# Fitting an antibody Fv to a THIF-type NAD/FAD binding fold

How do you grip a surface where amides, hydroxyls and charges sit among small hydrophobic patches? Polar groups need partners to replace the water they lose, while nonpolar ones need a close fit. That is the problem on this THIF-type NAD/FAD binding fold domain-containing protein from a Euryarchaeota archaeon.

Target: MSQLDGYDVVVVAVDRPVARVLVHNNSERWIDLRCGGDGMIALDYQSDSNLVETMTPLDQAPASCQILGSIKAGNVQMGYALAAAHGAQWLVQNLRELSGLPFRPTPARMYSLTFGELEFPEVPELIAGGDE

Starting Fv: VH: DVQLQESGPSLVKPSQTLSLTCSVTGDLISNYRSSWIRKFPGNRLEYMGFVKVSGYTAYNPSLKSRISITRDTSKNQYYLDLNSVTTEDTATYYCANRQPEYWGQGTLVTVSA VL: DIVLTQSPATLSVTPGNSVSLSCRASQSIEDYLHWYQQKSHESPRLLIKYASTLESGIPSRFSGSGSGTDFTLSINSVETEDFGMYFCQQSFSEMRTFGGGTKLEIK

Co-folded model of the target and the binder:
């Protein structure tokens, strides 16, 4: 397929849950990058929709990627840099896929520089149309 | 130049399953959300459900127990199955993708004894 | 479930006059509102996306405005080819919903 014109690829790195959900509902190919402290969470359009919903509560307050007081104490955390690197890799591989080139997947993950890869929480049954 | 076309029976008996096929040319169904929409007599549109690029499906709650949307990416086709139809399911059925932005021509399905 | 209420149900107009069609949402949908035209024996055609963005190839006499709960489609100097049904549709929620439609007919 050679029709790459008009494809939208969206990188979401906002701190408001409603804005994330609106991208999820209105874009076909997206990645949702989140960070906190030394860690990151990456979800994308291929992630389990129930997981994405569970991890995006609409009443969640916006939060900074830095832990409160870390900058003042000289303890800057690098979760934001980890999220940015993951997003850049994801973007390059997705653009290669859309161009018909060899590519490698960049899977959704939860990661802490201190603890390594973390398991996503167990997913309750959530489906579109309000079953739960 | 994306084109969608519905195919399937135009007459279905009550209690049977309505099965429709959407054939797509000019783009891959694996690239966009694929939807089914119907228009009742009286010009009311109902969004029936969709399948995302990931394969995740969601259905209008009014149809949830009766509807199934599936796809075959190797044939670039996706499908509607609507079980246990009644005369109230008589409508013009459209397949559509994206927003939806591209729509098929529509196929009238009459449910009649 | 987000309900879209279109008014009026039918609008009679003489070609050359301008009209406005209303769509009201049961809750705020920000600007995630789209407008479609459907002429007899045709498939719906997207006119306006995201409340006010004119779709490519649609005549500039069509325009959209509004946000939140109240939205308007305007047609400046209606032409004979404009008669038909007009629907609004929201994409704020995962499950899209359509308004009940407004029939634009010749007076």
């Amino acid at each position: 397929m050679s029709q790459l014109d008009g494809y939208d690829v969206v990188v979401v790195a906002v701190d408001r849950p409603v804005a994330r959900v609106l991208v999820h509902n209105n874009s076909e190919r997206w990645i949702d990058l989140r960070c906190g402290g030394d860690g990151m969470i990456a979800l994308d359009y291929q992630s389990d929709s129930n997981l994405v919903e569970t991890m995006t509560p609409l009443d969640q307050a916006p939060a900074s990627c830095q832990i409160l007081g870390s900058i003042k104490a000289g303890n800057v955390q690098m979760g934001y840099a980890l999220a940015a690197a993951h997003g850049a890799q994801w973007l390059v591989q997705n653009l290669r896929e859309l161009s018909g080139l060899p590519f490698r997947p960049t899977p959704a993950r939860m990661y802490s520089l201190t603890f390594g890869e973390l398991e996503f929480p167990e997913v309750p049954e959530l489906i579109a149309g309000g079953d739960e | 130049d994306v084109q969608l076309q519905e195919s399937g029976p135009s007459l279905v008996k009550p209690s049977q399953t309505l099965s429709l096929t959407c054939s797509v040319t000019g783009d891959l169904i694996s690239n966009y959300r694929s939807s089914w929409i119907r228009k009742f007599p009286g010009n009311r549109l109902e969004y029936m459900g969709f399948v995302k690029v990931s394969g995740y499906t969601a259905y209008n709650p009014s149809l949830k127990s009766r509807i199934s949307i599936t796809r075959d990416t190797s044939k670039n086709q996706y499908y509607l199955d609507l079980n246990s139809v009644t005369t109230e399911d008589t409508a013009t059925y459209y397949c559509a993708n994206r927003q939806p932005e591209y729509w098929g021509q529509g196929t009238l399905v009459t449910v009649s004894a | 479930d987000i309900v879209l209420t279109q008014s009026p149900a039918t609008l009679s107009v003489t070609p050359g006059n301008s009209v406005s069609l209303s769509c009201r949402a049961s809750q705020s949908i920000e600007d995630y509102l789209h407008w479609y035209q459907q002429k007899s024996h045709e498939s719906p055609r997207l006119l306006i996306k995201y409340a006010s963005t004119l779709e490519s190839g649609i005549p500039s006499r069509f325009s959209g405005s509004g946000s939140g709960t109240d939205f308007t489609l305007s047609i400046n100097s209606v032409e004979t080819e404009d008669f038909g049904m007009y629907f609004c549709q929201q994409s704020f929620s995962e499950m899209r919903t359509f308004g009940g439609g407004t029939k634009l007919e010749i007076k």

Every structure and outcome here is computed, with no experiment behind it. HC and LC mark the binder's heavy and light chains, each numbered sequentially rather than by an antibody scheme.

Initially, LC sits against the target's helical Leu22, Asn25 and Asn26, while HC reaches target Tyr7, Glu28, Tyr45, Gln46 and Ser49. Each variant is made from, and compared with, the best design so far.

## 1. LC Ser93Met

With LC Ser93Met, the binder is predicted to bind about as well as before. Both side chains only graze target Asn25 from CDR-L3, although the pose shifts. Methionine apparently finds no use for its extra length, and serine stays.

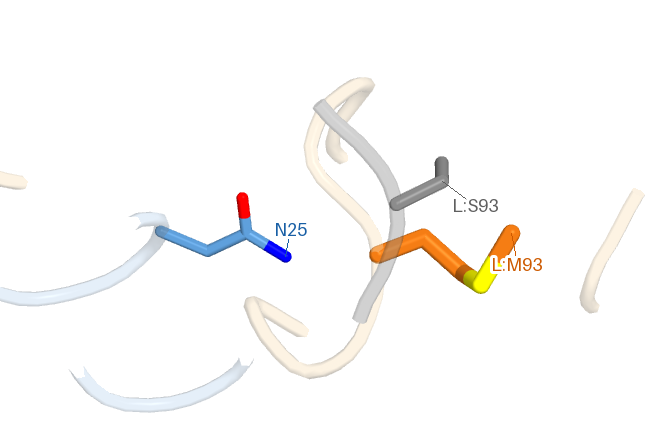
LC Ser93Met beside target Asn25, with the old side chain gray, the new one orange and target residues blue. These views use one predicted model apiece and draw its polar contacts as dashes; a bond that most other predictions lack is treated as absent in the text.

## 2. HC Gly26Arg + LC Ser91Tyr

HC Gly26Arg + LC Ser91Tyr probably makes a much worse binder, by prediction. HC Gly26, in CDR-H1, has no stable contact to lose, but LC Ser91, in CDR-L3, hydrogen-bonds to target Asn26 through both backbone and side chain. The variant has no reliable pose. Tyrosine may be too bulky there, though the arginine could also be responsible.

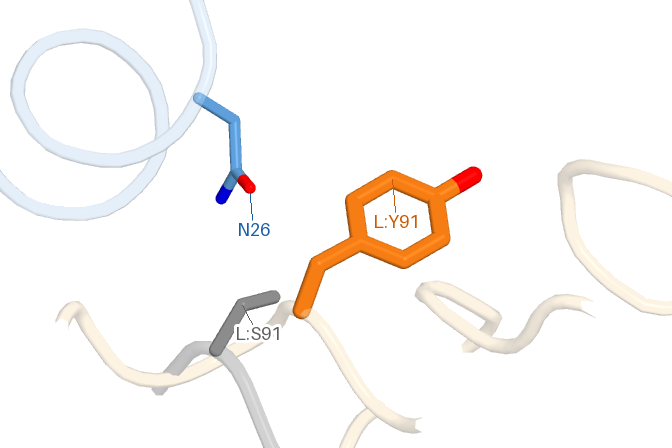
LC Ser91Tyr with target Asn26.

## 3. LC Phe92Leu

In this binder, LC Phe92Leu sharply reduces predicted binding. The phenylalanine lies against target Leu22 and makes a backbone hydrogen bond to Asn25; with leucine, the model cannot place the binder confidently. Leucine offers the same backbone, so I suspect the ring's shape helps seat CDR-L3.

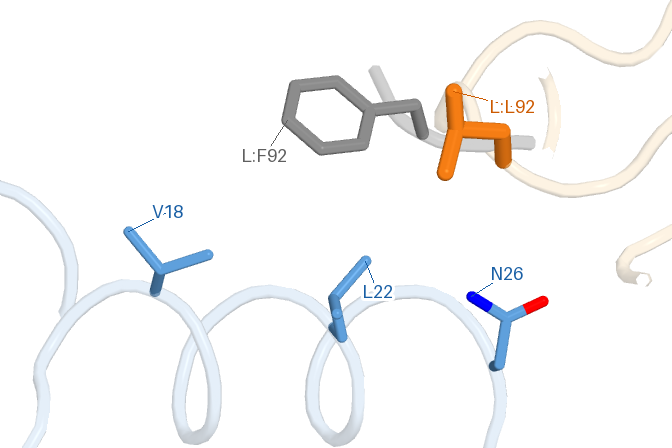
LC Phe92Leu with target Val18, Leu22 and Asn26.

## 4. LC Tyr32Phe + LC Ser91Ala

As for LC Tyr32Phe + LC Ser91Ala, the binder is expected to end up binding far worse. Each edit removes a hydroxyl: one from the CDR-L1 ring resting on target Leu22 and Asn26, the other from the serine bonded to Asn26. No dependable pose remains. Losing the serine's hydrogen bond is a plausible cause, but the edits cannot be separated.

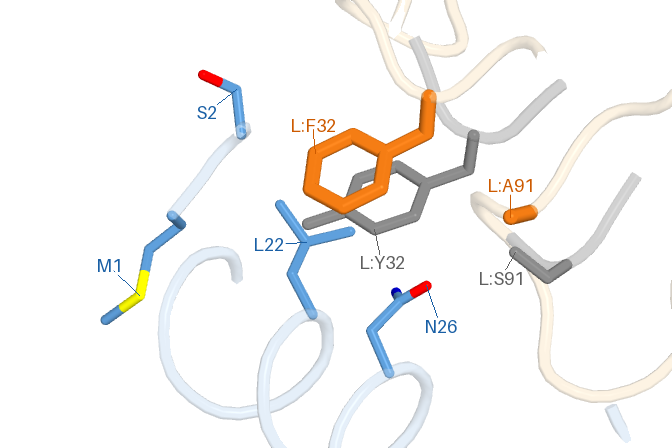
LC Tyr32Phe + LC Ser91Ala with target Met1, Ser2, Leu22 and Asn26.

## 5. LC Tyr50Gly + LC Glu94Asp

The prediction for LC Tyr50Gly + LC Glu94Asp is a probably neutral change. In CDR-L2, the tyrosine only brushes target Asn26, and glycine only brushes Ser2. The shorter acid in CDR-L3 settles against target Asn25, which glutamate hardly reaches, and the shifted pose brings HC Val53 onto target Glu28. These contacts bring no net gain, so the starting design stands.

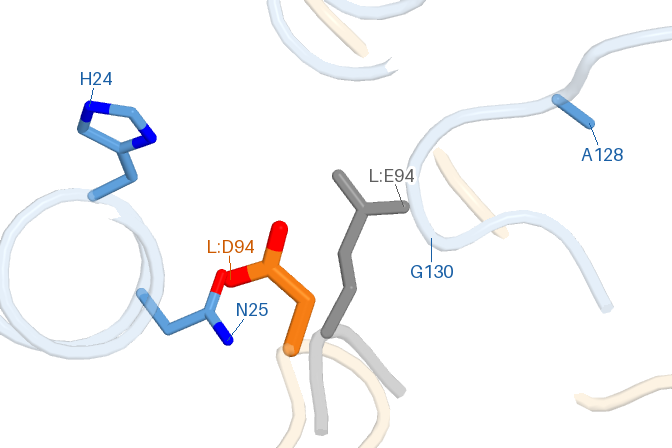
LC Glu94Asp with target His24, Asn25, Ala128 and Gly130.

## 6. HC Leu28Ile + LC Arg96Ile

HC Leu28Ile + LC Arg96Ile greatly weakens modelled binding and leaves the pose uncertain. HC Leu28 makes no lasting target contact, whereas LC Arg96, in CDR-L3, hydrogen-bonds to the backbone of target Asn25. An isoleucine side chain cannot donate that bond, making the LC edit the likelier, though unproven, cause.

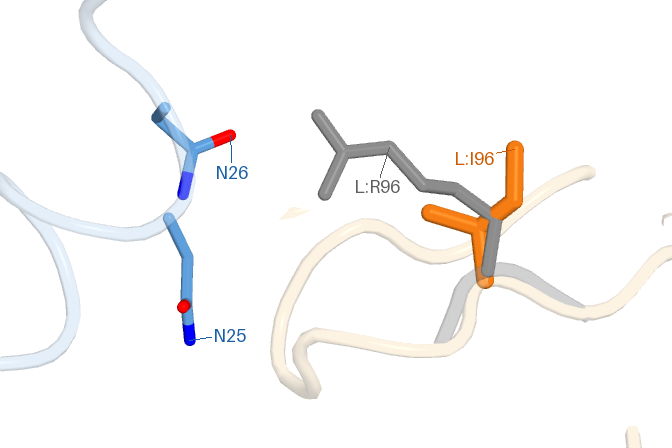
LC Arg96Ile, laid onto the earlier design's pose, with target Asn25 and Asn26.

## 7. HC Val53Asn

With HC Val53Asn, the binder ends up binding worse in the prediction. This CDR-H2 valine leans on target Tyr45, and asparagine yields no trustworthy pose. Presumably an amide pays to shed water without matching valine's nonpolar fit against the ring.

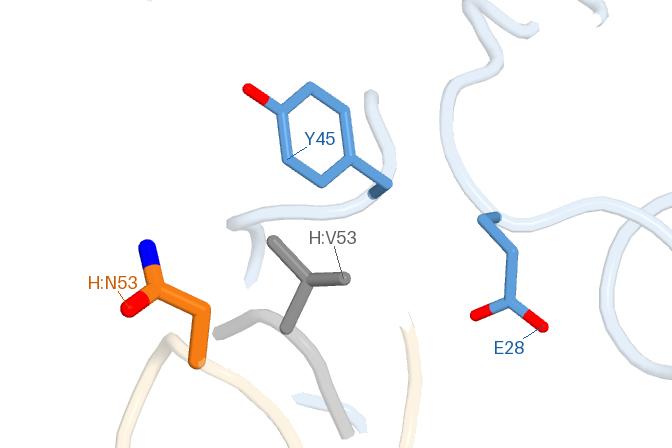
HC Val53Asn, laid onto the earlier design's pose, with target Glu28 and Tyr45.

## 8. HC Tyr56Leu

HC Tyr56Leu probably gives a better binder, going by the model. The tyrosine presses on target Ser49, while leucine just skims Ser47 and Ser49. As the pose shifts, HC Val53 gains packing on target Glu28 and HC Ser54 on Tyr45. Removing the ring may let CDR-H2 settle more snugly. This becomes the best design so far.

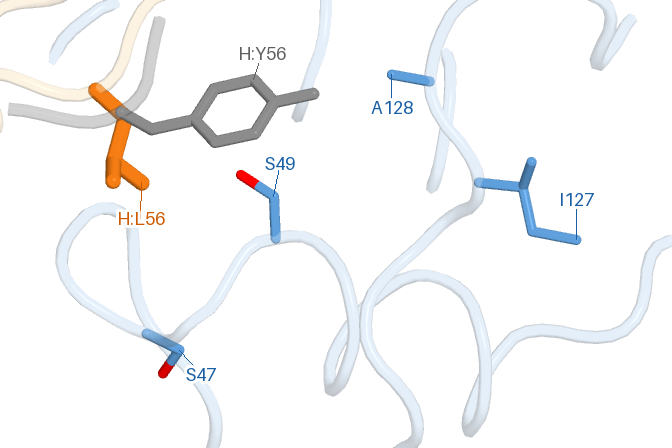
HC Tyr56Leu with target Ser47, Ser49, Ile127 and Ala128.

## 9. HC Lys52Tyr

Here, HC Lys52Tyr cuts predicted binding severely. This CDR-H2 lysine makes only glancing contact with target Ser49, and tyrosine holds no consistent contact. So small a contact does not explain so large a drop. Lysine stays.

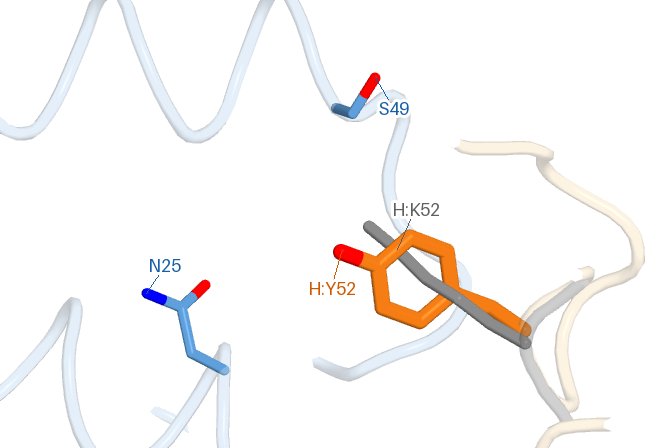
HC Lys52Tyr with target Asn25 and Ser49.

## 10. HC Asp27Glu + LC Ser91Gly

As for HC Asp27Glu + LC Ser91Gly, predicted binding ends up worse. HC Asp27 by now scarcely meets target Tyr7, and glutamate loses even that. LC Gly91 keeps the backbone bond to target Asn26 but lacks the side-chain bond. All the Ser91 replacements point toward its hydroxyl mattering, although each comes with a second edit.

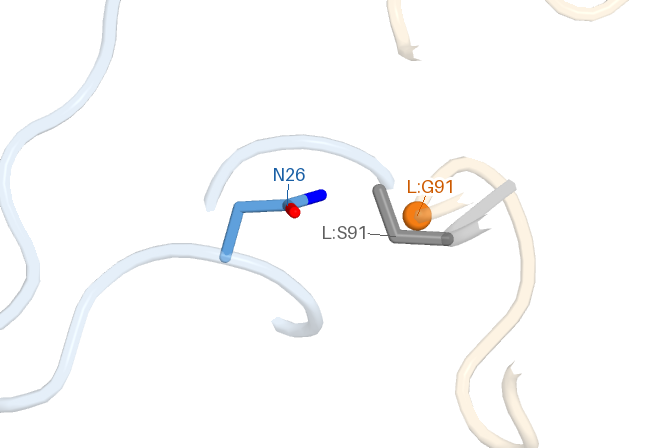
LC Ser91Gly with target Asn26.

## 11. HC Asn31Arg + HC Val53Ile

The computed verdict on HC Asn31Arg + HC Val53Ile is probably a better binder. In CDR-H1, asparagine merely grazes target Glu28; arginine reaches target Leu98, packing against it and bonding to its backbone, despite nearby positive charge on target Arg29. Isoleucine keeps valine's contacts with target Glu28 and Tyr45 and adds Arg29, plausibly by filling more space. Either edit could supply the gain, and both carry forward.

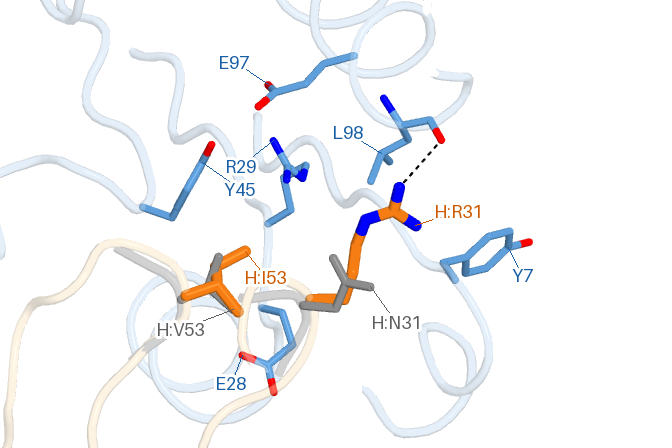
HC Asn31Arg + HC Val53Ile with target Tyr7, Glu28, Arg29, Tyr45, Glu97 and Leu98.

## 12. LC Tyr32Ile

In this design, LC Tyr32Ile boosts predicted binding. Isoleucine keeps the packing on target Leu22 but gives up Asn26. The pose shifts: HC Tyr32 meets target Gly6, LC Glu30 packs against target Val18, and LC Glu94 hydrogen-bonds to target Ser49. A compact side chain seems to make room for these contacts, and this is now the best design so far.

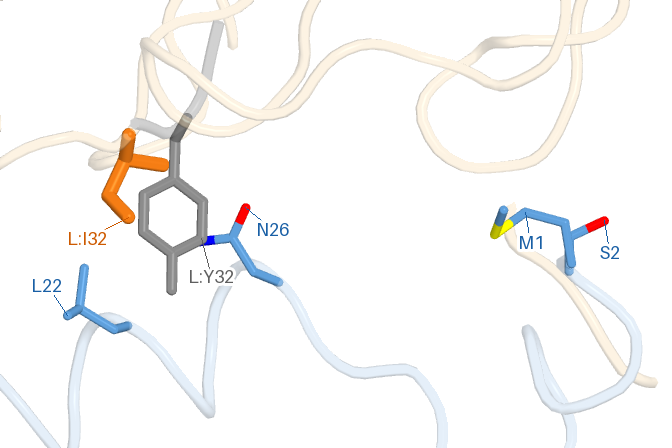
LC Tyr32Ile with target Met1, Ser2, Leu22 and Asn26.

## 13. HC Arg31Ser

After HC Arg31Ser, the binder is expected to bind about as well as before. Serine only brushes target Glu28, losing arginine's packing on target Tyr7 and Leu98 and its bond to the Leu98 backbone. Relief from repulsion by target Arg29 may compensate. This hints that HC Ile53 drives the gain in variant 11, without isolating it. Arginine is retained.

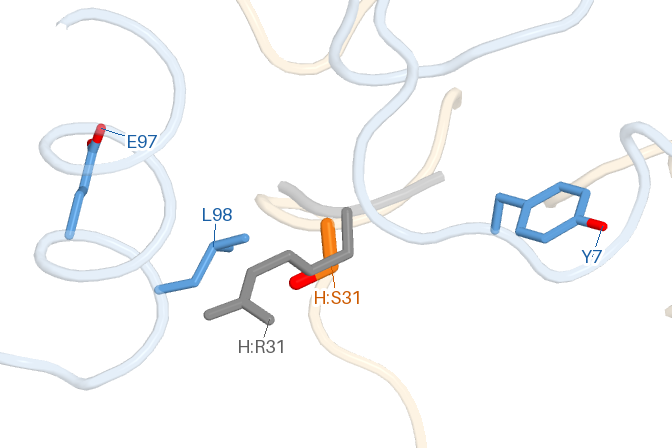
HC Arg31Ser with target Tyr7, Glu97 and Leu98.

## 14. LC Ile32Phe

LC Ile32Phe is probably a worse binder, as modelled. The ring touches target Leu22 and regains Asn26, but the pose moves and LC Glu30 loses target Val18. Since tyrosine also trails isoleucine, aromatic bulk looks like the problem, with or without a hydroxyl.

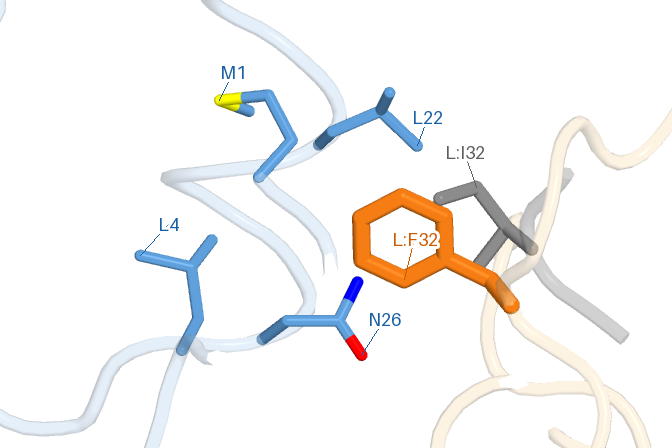
LC Ile32Phe with target Met1, Leu4, Leu22 and Asn26.

## What this target wants

The best design is variant 12, carrying HC Asn31Arg + HC Val53Ile + HC Tyr56Leu + LC Tyr32Ile. Its interface is confidently modelled, and its predicted binding is far better than the starting design's.

Final Fv: VH: DVQLQESGPSLVKPSQTLSLTCSVTGDLISRYRSSWIRKFPGNRLEYMGFVKISGLTAYNPSLKSRISITRDTSKNQYYLDLNSVTTEDTATYYCANRQPEYWGQGTLVTVSA VL: DIVLTQSPATLSVTPGNSVSLSCRASQSIEDILHWYQQKSHESPRLLIKYASTLESGIPSRFSGSGSGTDFTLSINSVETEDFGMYFCQQSFSEMRTFGGGTKLEIK

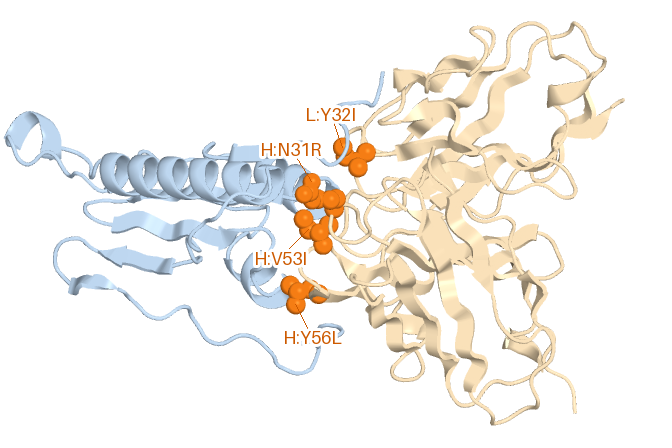
The whole final complex, with the target pale blue, the binder pale orange and side chains that differ from the start as orange spheres.

The predictions favor keeping CDR-L3 anchored on target Asn25 and Asn26, with a small hydroxyl at LC 91, an aromatic ring at LC 92 and arginine's donor group at LC 96. Phe92 appears important even though its remaining final contact is through the backbone. HC Lys52 ends up hydrogen-bonded to target Ser49, and HC Arg33, never edited, forms a salt bridge with target Glu28.

Around those anchors, they favor branched aliphatic side chains: isoleucine at LC 32 against target Leu22, isoleucine at HC 53 against target Glu28, Arg29 and Tyr45, and leucine at HC 56 against target Gln46 and Glu132. HC 31 and LC 93 look more tolerant. The choices they disfavor are aromatic rings at LC 32, HC 52 and HC 56, an amide at HC 53, and edits that strip CDR-L3 of its hydrogen bonds to target Asn25 and Asn26.